Improving a Minibinder Against a MaoC-Like Domain, One Round at a Time

The target is a MaoC-like domain-containing protein, and the sequence used here may be only one domain of it: MTQHSVLFQTEQIAAYARASGDMNPIHLDEKFARSVGLPGVIAHGMLQMSIAAVVAGKAAGGPQRLRRFACRFAGMVEPGDTVTFSAEPTEPGRLQVRAVNQHGDVILTKAYAEFEPGLPPLDDDDAA

The binder is a 63-residue minibinder, which starts from this sequence: GYYGETVDVIIPKDSKKPFEAVAIHELGYNEEEYEKKKNDPEFKKIREKMLKELEKILKEYGL

Structure prediction before any mutation:
Amino acid sequence: MTQHSVLFQTEQIAAYARASGDMNPIHLDEKFARSVGLPGVIAHGMLQMSIAAVVAGKAAGGPQRLRRFACRFAGMVEPGDTVTFSAEPTEPGRLQVRAVNQHGDVILTKAYAEFEPGLPPLDDDDAA
Amino acid sequence: GYYGETVDVIIPKDSKKPFEAVAIHELGYNEEEYEKKKNDPEFKKIREKMLKELEKILKEYGL
Repeated sequence: MTQHSVLFQTEQIAAYARASGDMNPIHLDEKFARSVGLPGVIAHGMLQMSIAAVVAGKAAGGPQRLRRFACRFAGMVEPGDTVTFSAEPTEPGRLQVRAVNQHGDVILTKAYAEFEPGLPPLDDDDAA
Repeated sequence: GYYGETVDVIIPKDSKKPFEAVAIHELGYNEEEYEKKKNDPEFKKIREKMLKELEKILKEYGL
């Protein structure tokens, strides 16, 4: 199982907003986010997907092998949250992807990646 | 992408980075539109700038 933990901070969320052009105030303005029923600003789903895709690429044995990534953004991620992203093989050419915060809350659901097999990612005797 | 949304992203065969599909999706292009524009100099410039900034963020996360 390949995994990586990320501490989400306001600075990186703001940097992603500038880089992506997604300046939706739910990611940047605490008062606005609360006014629409959120607990405060939240991280972009596609920032979370970017992280998960790197983890999945490592689990696939190389980022060039990834062909598909799918998930649902089920949990909100706030500044100060630590989210652990993981990927593990379930069958040839497929990875289950998970993201869980410091409280055990599920952040991504129905999350998986597909990759073009050249080498099996982690169920091979030569992985050691 | 936003809270409650489902995404299903096909990663182009010529992609060298797992998060390149994120850049294409954020620019609002589907796979067919991407194939038409991928060699356009202005589109490449915007895409590469976004990828470079995203790499900086990912490096801060240890990725």

Every structure and every outcome described below is a computational prediction; none has been checked by experiment.

The binder meets the target in two ways. Its first strand, residues 4 to 11, lies alongside the target strand that runs from R67 to F73. Backbone hydrogen bonds join binder G4 and E5 to target F73, V7 to C71, V9 to F69 and I11 to R67, while binder D8 forms a salt bridge with target R68. The binder's first and third helices cover target helices lined by Q12, A15, Y16, A19 and S20 on one side and M46, M49, S50, I51 and V54 on the other. Binder L63, at the chain's end, rests against target H4, I51 and V54.

Each round applies one or more substitutions to the incumbent, the best design up to that point. Try to guess each outcome from the chemistry before reading on.

The first round combines L54T, I57M and G62Y. In the binder's third helix, L54 touches target Y16 and S50, and I57 touches Q12, A15 and Y16; G62, just beyond, only grazes H4. Together the substitutions are expected to hurt, so the starting design remains the incumbent. T54 makes only slight contact with Y16 and A19, M57 trades Q12 for L47, and Y62 gains H4 and I51. Threonine is smaller and more polar than leucine, which may explain part of the loss.

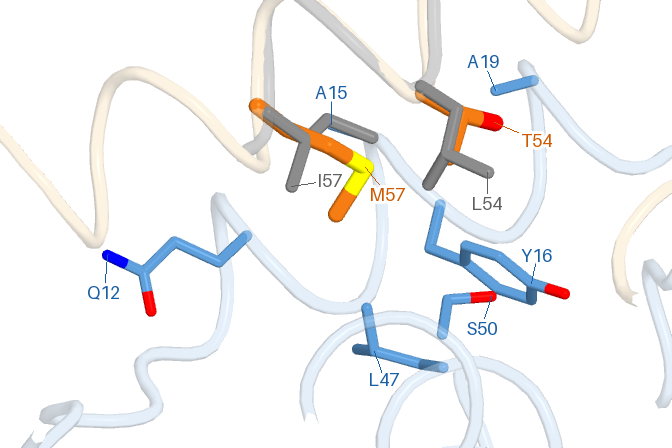
Close-up of L54T and I57M, with the old side chains gray, the new ones orange and the target's Q12, A15, Y16, A19, L47 and S50 blue. Each close-up shows one of several predicted models, with close polar atoms joined by dashes; the text counts only contacts that most of the models share.

Next come D8E, E53R and Y61H. D8 pairs with target R68 and touches A70, E53 sits against A19, and Y61 touches V6, Q12 and I51 while its backbone bonds to H4. This set is predicted to bind more weakly, and the incumbent stands. E8 keeps the salt bridge and H61 loses only I51, but R53 now lies near the target's R18. Repulsion between those two positive charges is a likely contributor.

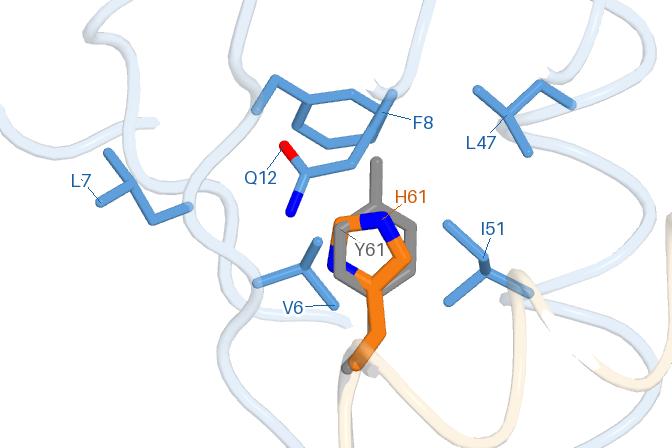
Close-up of Y61H, with the target's V6, L7, F8, Q12, L47 and I51.

The following round pairs M50F with Y61M, both in the third helix. M50 touches target S20, and Y61 has the contacts just described. The pair is predicted to stabilize the complex, and both substitutions are carried forward. F50 reaches Y16 and A19 as well as S20, while M61 adds F8 to V6, Q12 and I51. The backbone bond to H4 now comes from G62. Larger nonpolar contact probably helps, though the pair cannot be split.

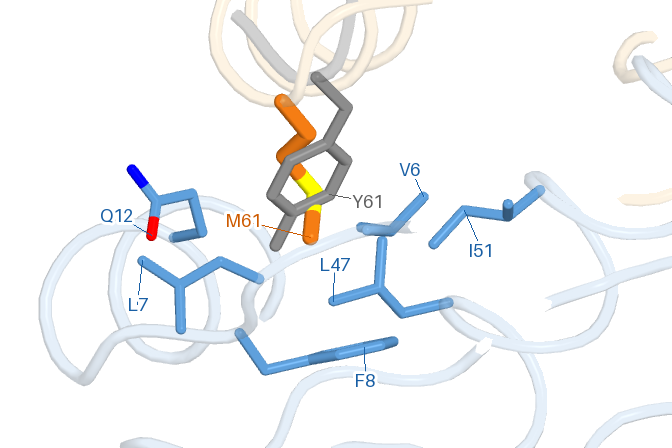
Close-up of Y61M, with the target's V6, L7, F8, Q12, L47 and I51.

I10F and L54F are tried on this new incumbent. I10, in the strand, lies against target R68; L54 still touches Y16 and S50. The outcome is predicted to be harmful, and neither is kept. F54 actually gains L47, but F10 leaves R68 and only brushes R67, and binder V22 loses M49. The bulkier ring at position 10 may fit less well there, although the contacts do not settle which substitution costs more.

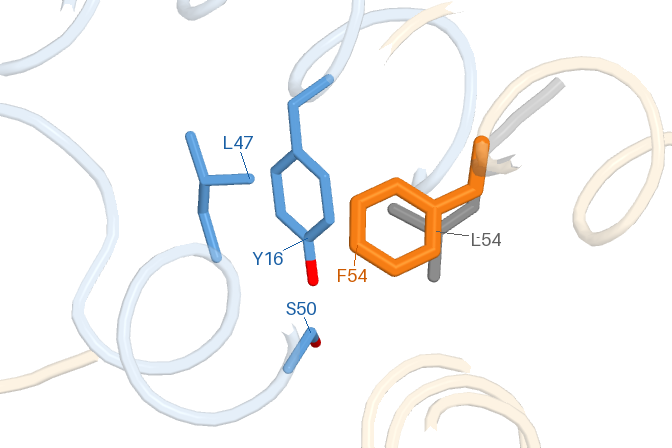
Close-up of L54F, with the target's Y16, L47 and S50.

V9Y, H25K and I57M form the next set. V9 rests on target M49 and bonds through its backbone to F69, H25 touches M46, and I57 covers Q12, A15 and Y16. The design is expected to bind less well, and the incumbent is unchanged. Y9 and K25 hold on to their predecessors' contacts, and M57 gives up only Q12. These small shifts do not really explain the result.

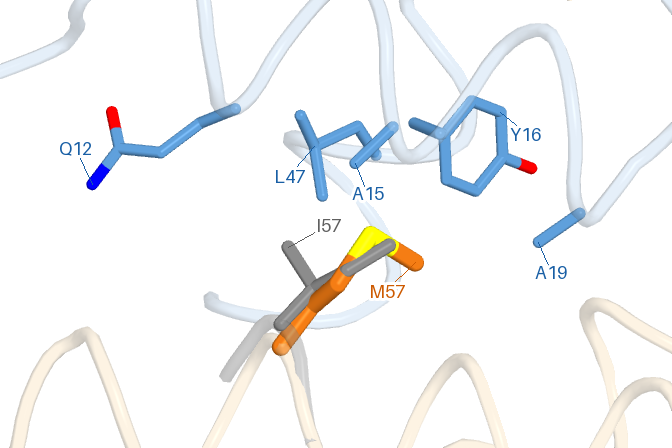
Close-up of I57M, with the target's Q12, A15, Y16, A19 and L47.

Y3M and M61L follow. Y3, in the loop before the strand, touches target A74, G75 and M76; M61 touches V6, F8, Q12 and I51. The pair is predicted to be harmless, with about the same binding, and the incumbent is retained. M3 keeps all three contacts, and L61 loses only F8. Leucine and methionine are both nonpolar and similar in size, which probably makes that exchange easy to tolerate.

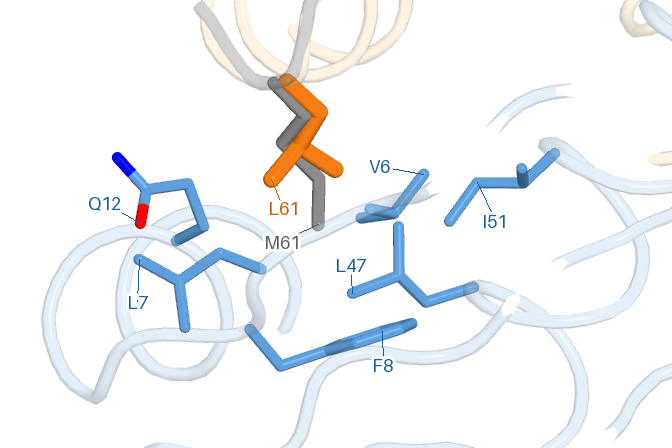
Close-up of M61L, with the target's V6, L7, F8, Q12, L47 and I51.

Another round brings E5K, S15A and F50Q. E5 contributes a backbone bond to target F73, S15 grazes Q64, and F50 covers Y16, A19 and S20. The combination is predicted to destabilize the complex, and none of it is adopted. K5 keeps the backbone bond and A15 drifts free of the target. Q50 has only light contact with A19 and S20 and none with Y16. A polar side chain seems a poor stand-in for the aromatic ring.

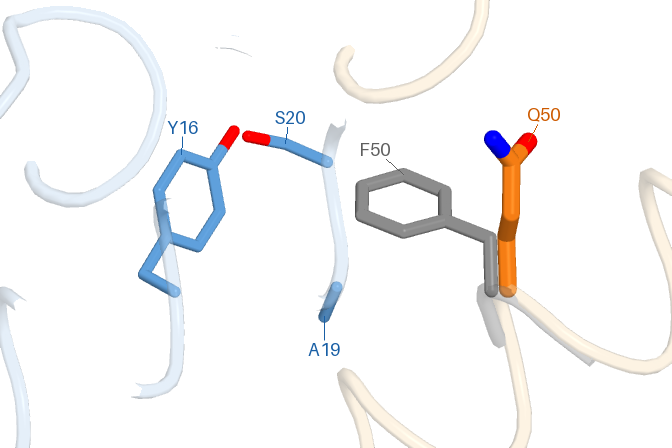
Close-up of F50Q, with the target's Y16, A19 and S20.

K13R, E26D and L63K are tested together. K13 lies along target R67. E26, in the first helix, hydrogen-bonds to Y16 and touches M46, but sits near the negative D22. L63 covers H4, I51 and V54. The set is expected to hurt, so the incumbent holds. D26 keeps the bond to Y16 and is no longer close to D22, while K63 loses its hold on the target altogether. Swapping a nonpolar side chain for a charged one at position 63 is a plausible cause.

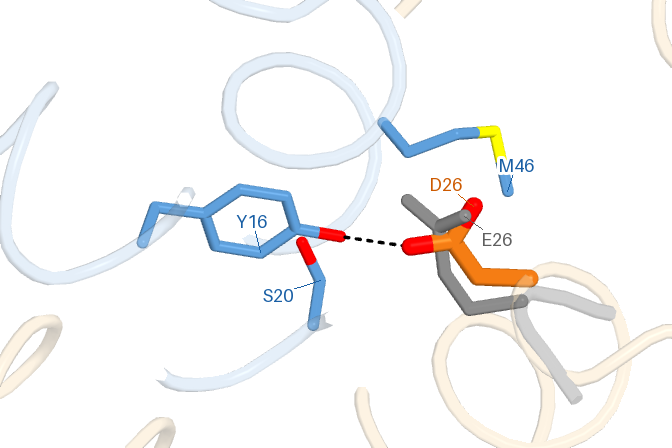
Close-up of E26D, with the target's Y16, S20 and M46.

The next trio is I11E, L54V and M61Y. I11, at the end of the strand, touches target L66, R67 and R68; L54 touches Y16 and S50; M61 touches V6, F8, Q12 and I51. The result is predicted to bind much more weakly, and all three are dropped. E11 loses R68, V54 loses S50 and Y61 loses F8. Putting a charge where a nonpolar side chain met L66 may be costly, but the other two changes could share the blame.

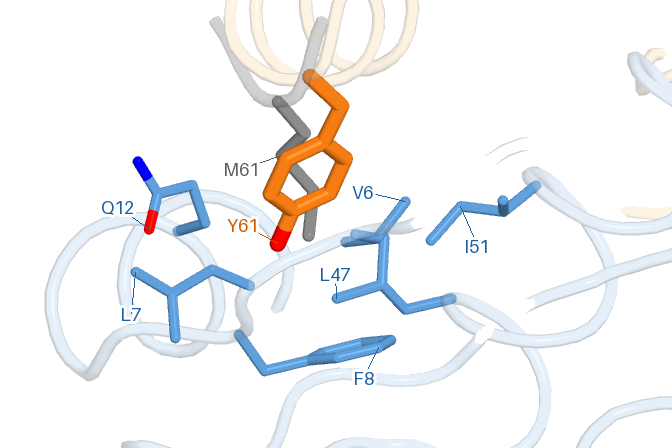
Close-up of M61Y, with the target's V6, L7, F8, Q12, L47 and I51.

V22P, H25R and E26Q all fall in the first helix. V22 touches target M46, M49 and S50, H25 touches M46, and E26 bonds to Y16 with D22 close by. This round is predicted to be helpful, and all three substitutions join the incumbent. P22 lets go of M46, and R25 stays against it. Q26 hydrogen-bonds to both Y16 and D22 and also touches S20 and M46. Neutral glutamine removes the repulsion between E26 and D22, a likely benefit, though the three are not separated.

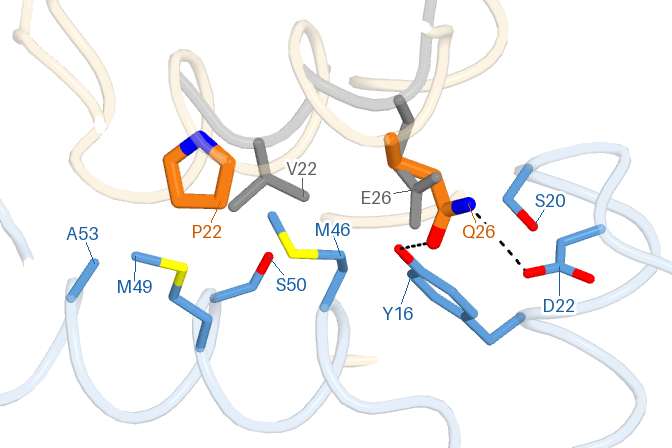
Close-up of V22P and E26Q, with the target's Y16, S20, D22, M46, M49, S50 and A53.

V7I, L27H and L58V are then introduced. V7, in the strand, nestles against target M46, M49 and F73; L27 skims S20; L58 lightly meets L47, I51 and V54. The change is predicted to be severely harmful, and the incumbent survives. I7 loses M46, H27 still only skims S20, and V58 is left with a faint touch on V54. Valine's smaller size may underfill the space at 58, but no single culprit can be named.

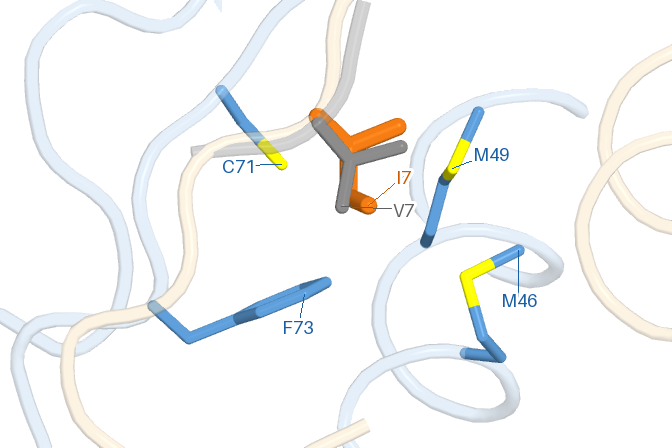
Close-up of V7I, with the target's M46, M49, C71 and F73.

K13T comes with F50N. K13 lies along target R67, and F50 covers Y16, A19 and S20. The pair is predicted to destabilize the complex strongly and is not taken up. T13 scarcely reaches R67, and N50 only grazes A19. In the strand, V7 also loses M46 and V9 loses F69. Replacing a large aromatic side chain with a small polar one probably accounts for much of the damage.

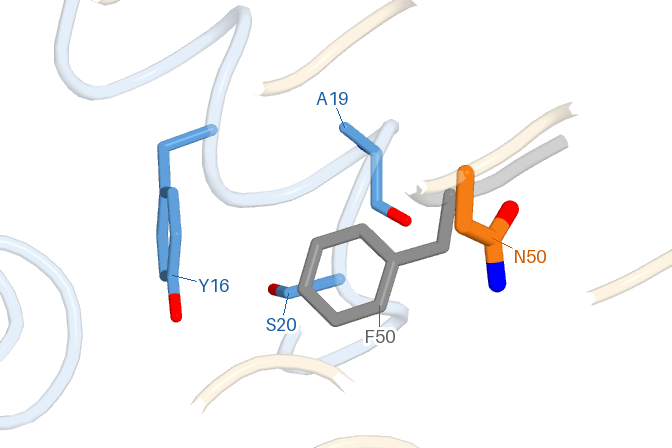
Close-up of F50N, with the target's Y16, A19 and S20.

G1S, E5K and P18A come next. G1 lightly meets target G45, M46 and F73, E5 bonds through its backbone to F73, and P18 touches A53, V54 and P63. Together they are expected to help, and all three are carried forward. S1 now lies near I26, K5 keeps the backbone bond, and A18 gives up P63. Elsewhere, binder Y2 gains M46 and F73, and F19 gains V54. That extra nonpolar contact may be the reason, but it cannot be assigned to one substitution.

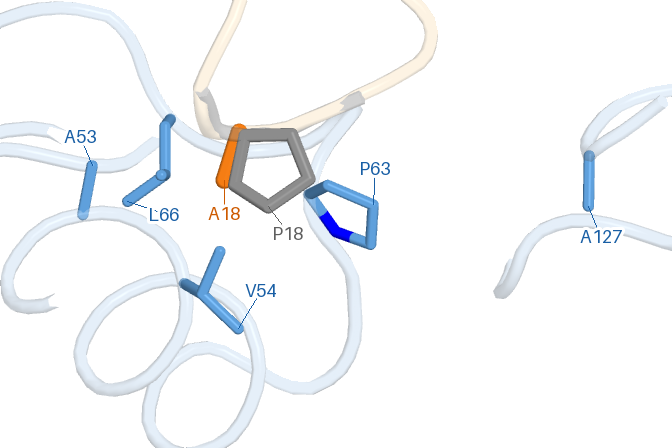
Close-up of P18A, with the target's A53, V54, P63, L66 and A127.

K5E, Y29K and F50M are placed on the updated incumbent, the first and last restoring starting residues. K5 bonds through its backbone to target F73, Y29 makes no lasting contact, and F50 covers Y16, A19 and S20. The set is predicted to bind far more weakly and is rejected. E5 keeps the backbone bond and K29 remains away from the target, but M50 keeps only S20, and Y2 loses both M46 and F73. Losing the aromatic ring beside Y16 is one likely factor.

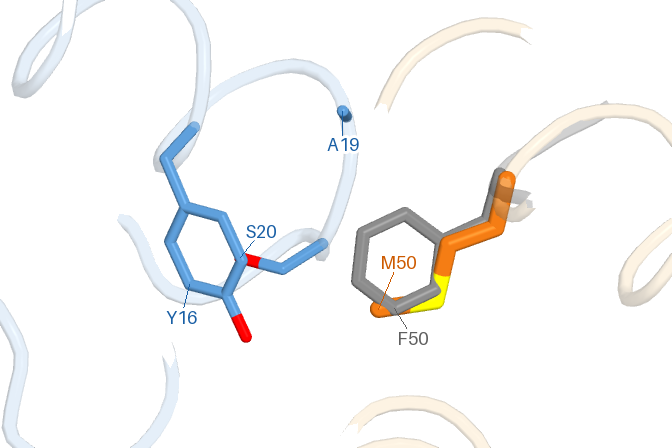
Close-up of F50M, with the target's Y16, A19 and S20.

V9N, E60D and L63W are next. V9 touches target M49 and F69, E60 brushes Q12, and L63 covers H4, I51 and V54. They are predicted to be harmful as a group, so nothing changes. D60 gains a hydrogen bond to Q12, and W63 adds V6 and V55, yet N9 loses its side-chain contact with F69. Asparagine's polarity probably suits that nonpolar spot poorly.

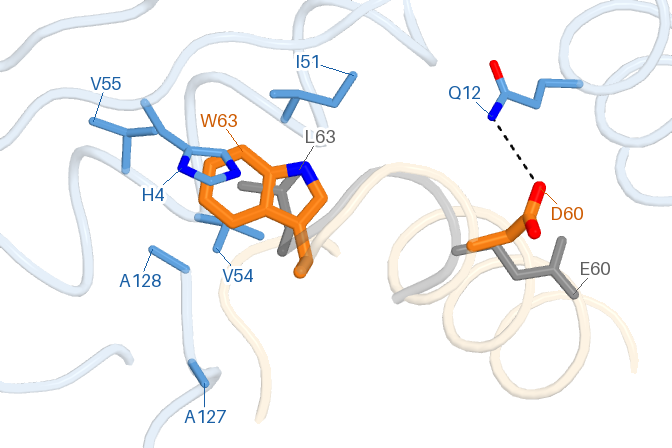
Close-up of E60D and L63W, with the target's H4, Q12, I51, V54, V55, A127 and A128.

T6W and Q26F make up another round. T6, in the strand, lightly meets target C71 and R72; Q26 bonds to Y16 and D22 and touches S20 and M46. The pair is expected to hurt badly, and the incumbent is kept. W6 spreads across A70, C71, R72, K110 and Y112, while F26 keeps S20, D22 and M46 but has no hydrogen bonds. Phenylalanine's side chain cannot replace those bonds, which likely matters, even if W6 adds its own cost.

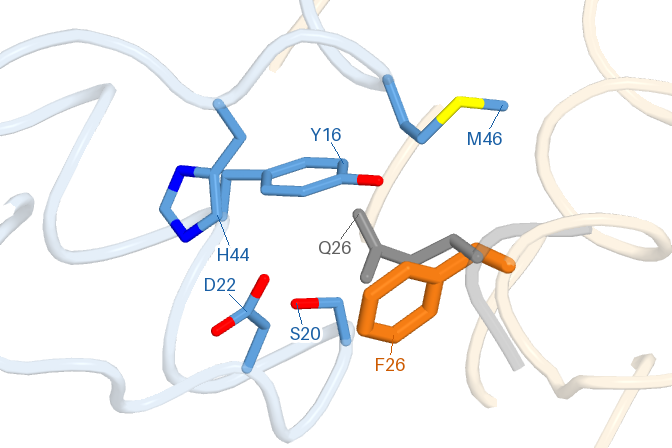
Close-up of Q26F, with the target's Y16, S20, D22, H44 and M46.

V7T and L58F are tried together. V7 sits against target M46, M49 and F73, and L58 touches I51. The outcome is predicted to be weaker binding, and neither substitution is retained. T7 keeps every contact, and F58 adds L47, S50 and V54. Contact alone therefore does not explain the drop; threonine's polarity among nonpolar neighbors is one possibility.

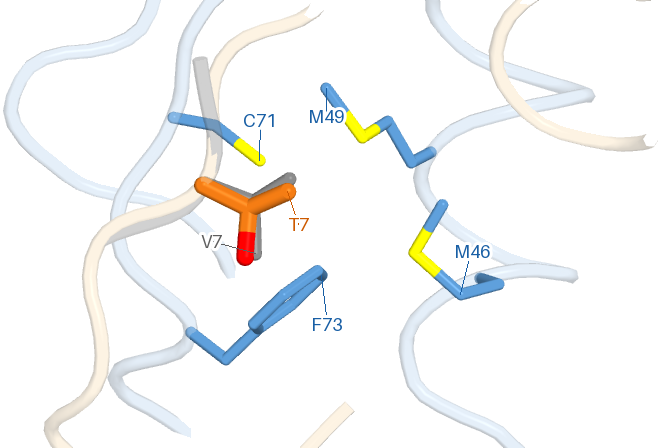
Close-up of V7T, with the target's M46, M49, C71 and F73.

Y3T, I11W and L54Y enter at once. Y3 touches target G75 and M76, I11 touches L66, R67 and R68, and L54 touches Y16. The trio is predicted to destabilize the complex by a wide margin, and it is discarded. T3 swaps M76 for A74. W11 adds M49, A53 and F69, and Y54 gains hydrogen bonds to S50 and the backbone of M46. Meanwhile V7 loses M46 and V9 loses F69. Tryptophan's bulk may disturb these neighbors, but this is only an inference.

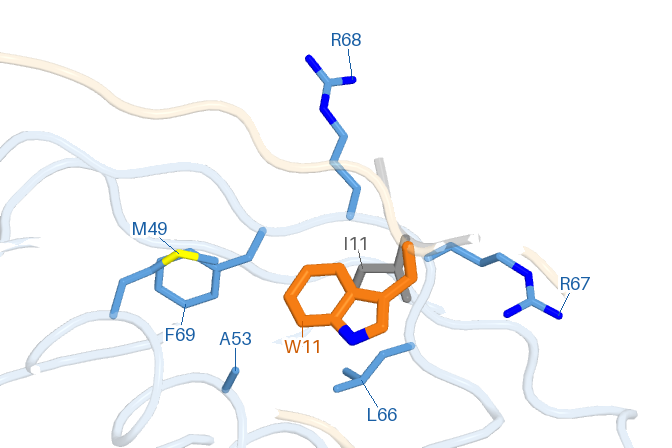
Close-up of I11W, with the target's M49, A53, L66, R67, R68 and F69.

I11L and R25P are the next pair. I11 lies against target L66, R67 and R68, and R25 against M46. The design is predicted to bind much more weakly, leaving the incumbent in place. Both new residues keep the contacts of the old ones, while V9 loses F69, K13 loses R67 and F19 loses S50. The contacts show a wider loosening but not its cause.

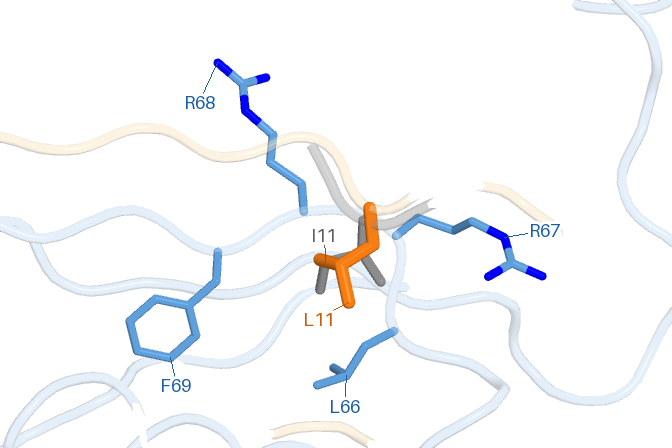
Close-up of I11L, with the target's L66, R67, R68 and F69.

The incumbent at this point is the best design overall. It carries G1S, E5K, P18A, V22P, H25R, E26Q, M50F and Y61M, and is predicted to bind far more tightly than the start: SYYGKTVDVIIPKDSKKAFEAPAIRQLGYNEEEYEKKKNDPEFKKIREKFLKELEKILKEMGL

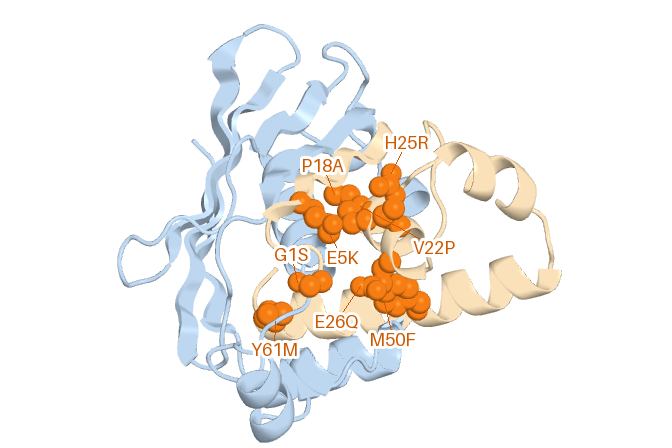
The whole final complex, with the target in pale blue, the binder in pale orange and the side chains that differ from the start as orange spheres.

What do the predictions favor against this target? In the strand, they favor valine at 7 and 9 and isoleucine at 11, facing M46, M49, F69, F73 and L66. Every replacement tried at these positions sat in a losing set, including close relatives such as V7I and I11L. The strand's backbone bonds to the target persisted in those losing sets, so they are not enough by themselves.

In the third helix, the predictions favor phenylalanine at 50, against Y16, A19 and S20; the sets with glutamine, asparagine or methionine there all lost. Position 61 suits a flexible nonpolar side chain, with methionine and leucine seemingly interchangeable. Leucine at 54 and 58, isoleucine at 57 and leucine at 63 also outlasted every alternative, though always in mixed rounds.

In the first helix, position 26 seems to want a neutral side chain that can hydrogen-bond to Y16 and D22, as glutamine does. The gains that came with P22, R25, S1, K5 and A18 are shared, so their separate value is unknown; K5 also appeared in a losing set.

The predictions advise against polar or charged side chains in the nonpolar contacts, positive charge near R18 or R67, and negative charge near D22. They also caution against bulk for its own sake: tryptophan at 6, 11 or 63 gained contacts, yet each time the design was predicted to be worse.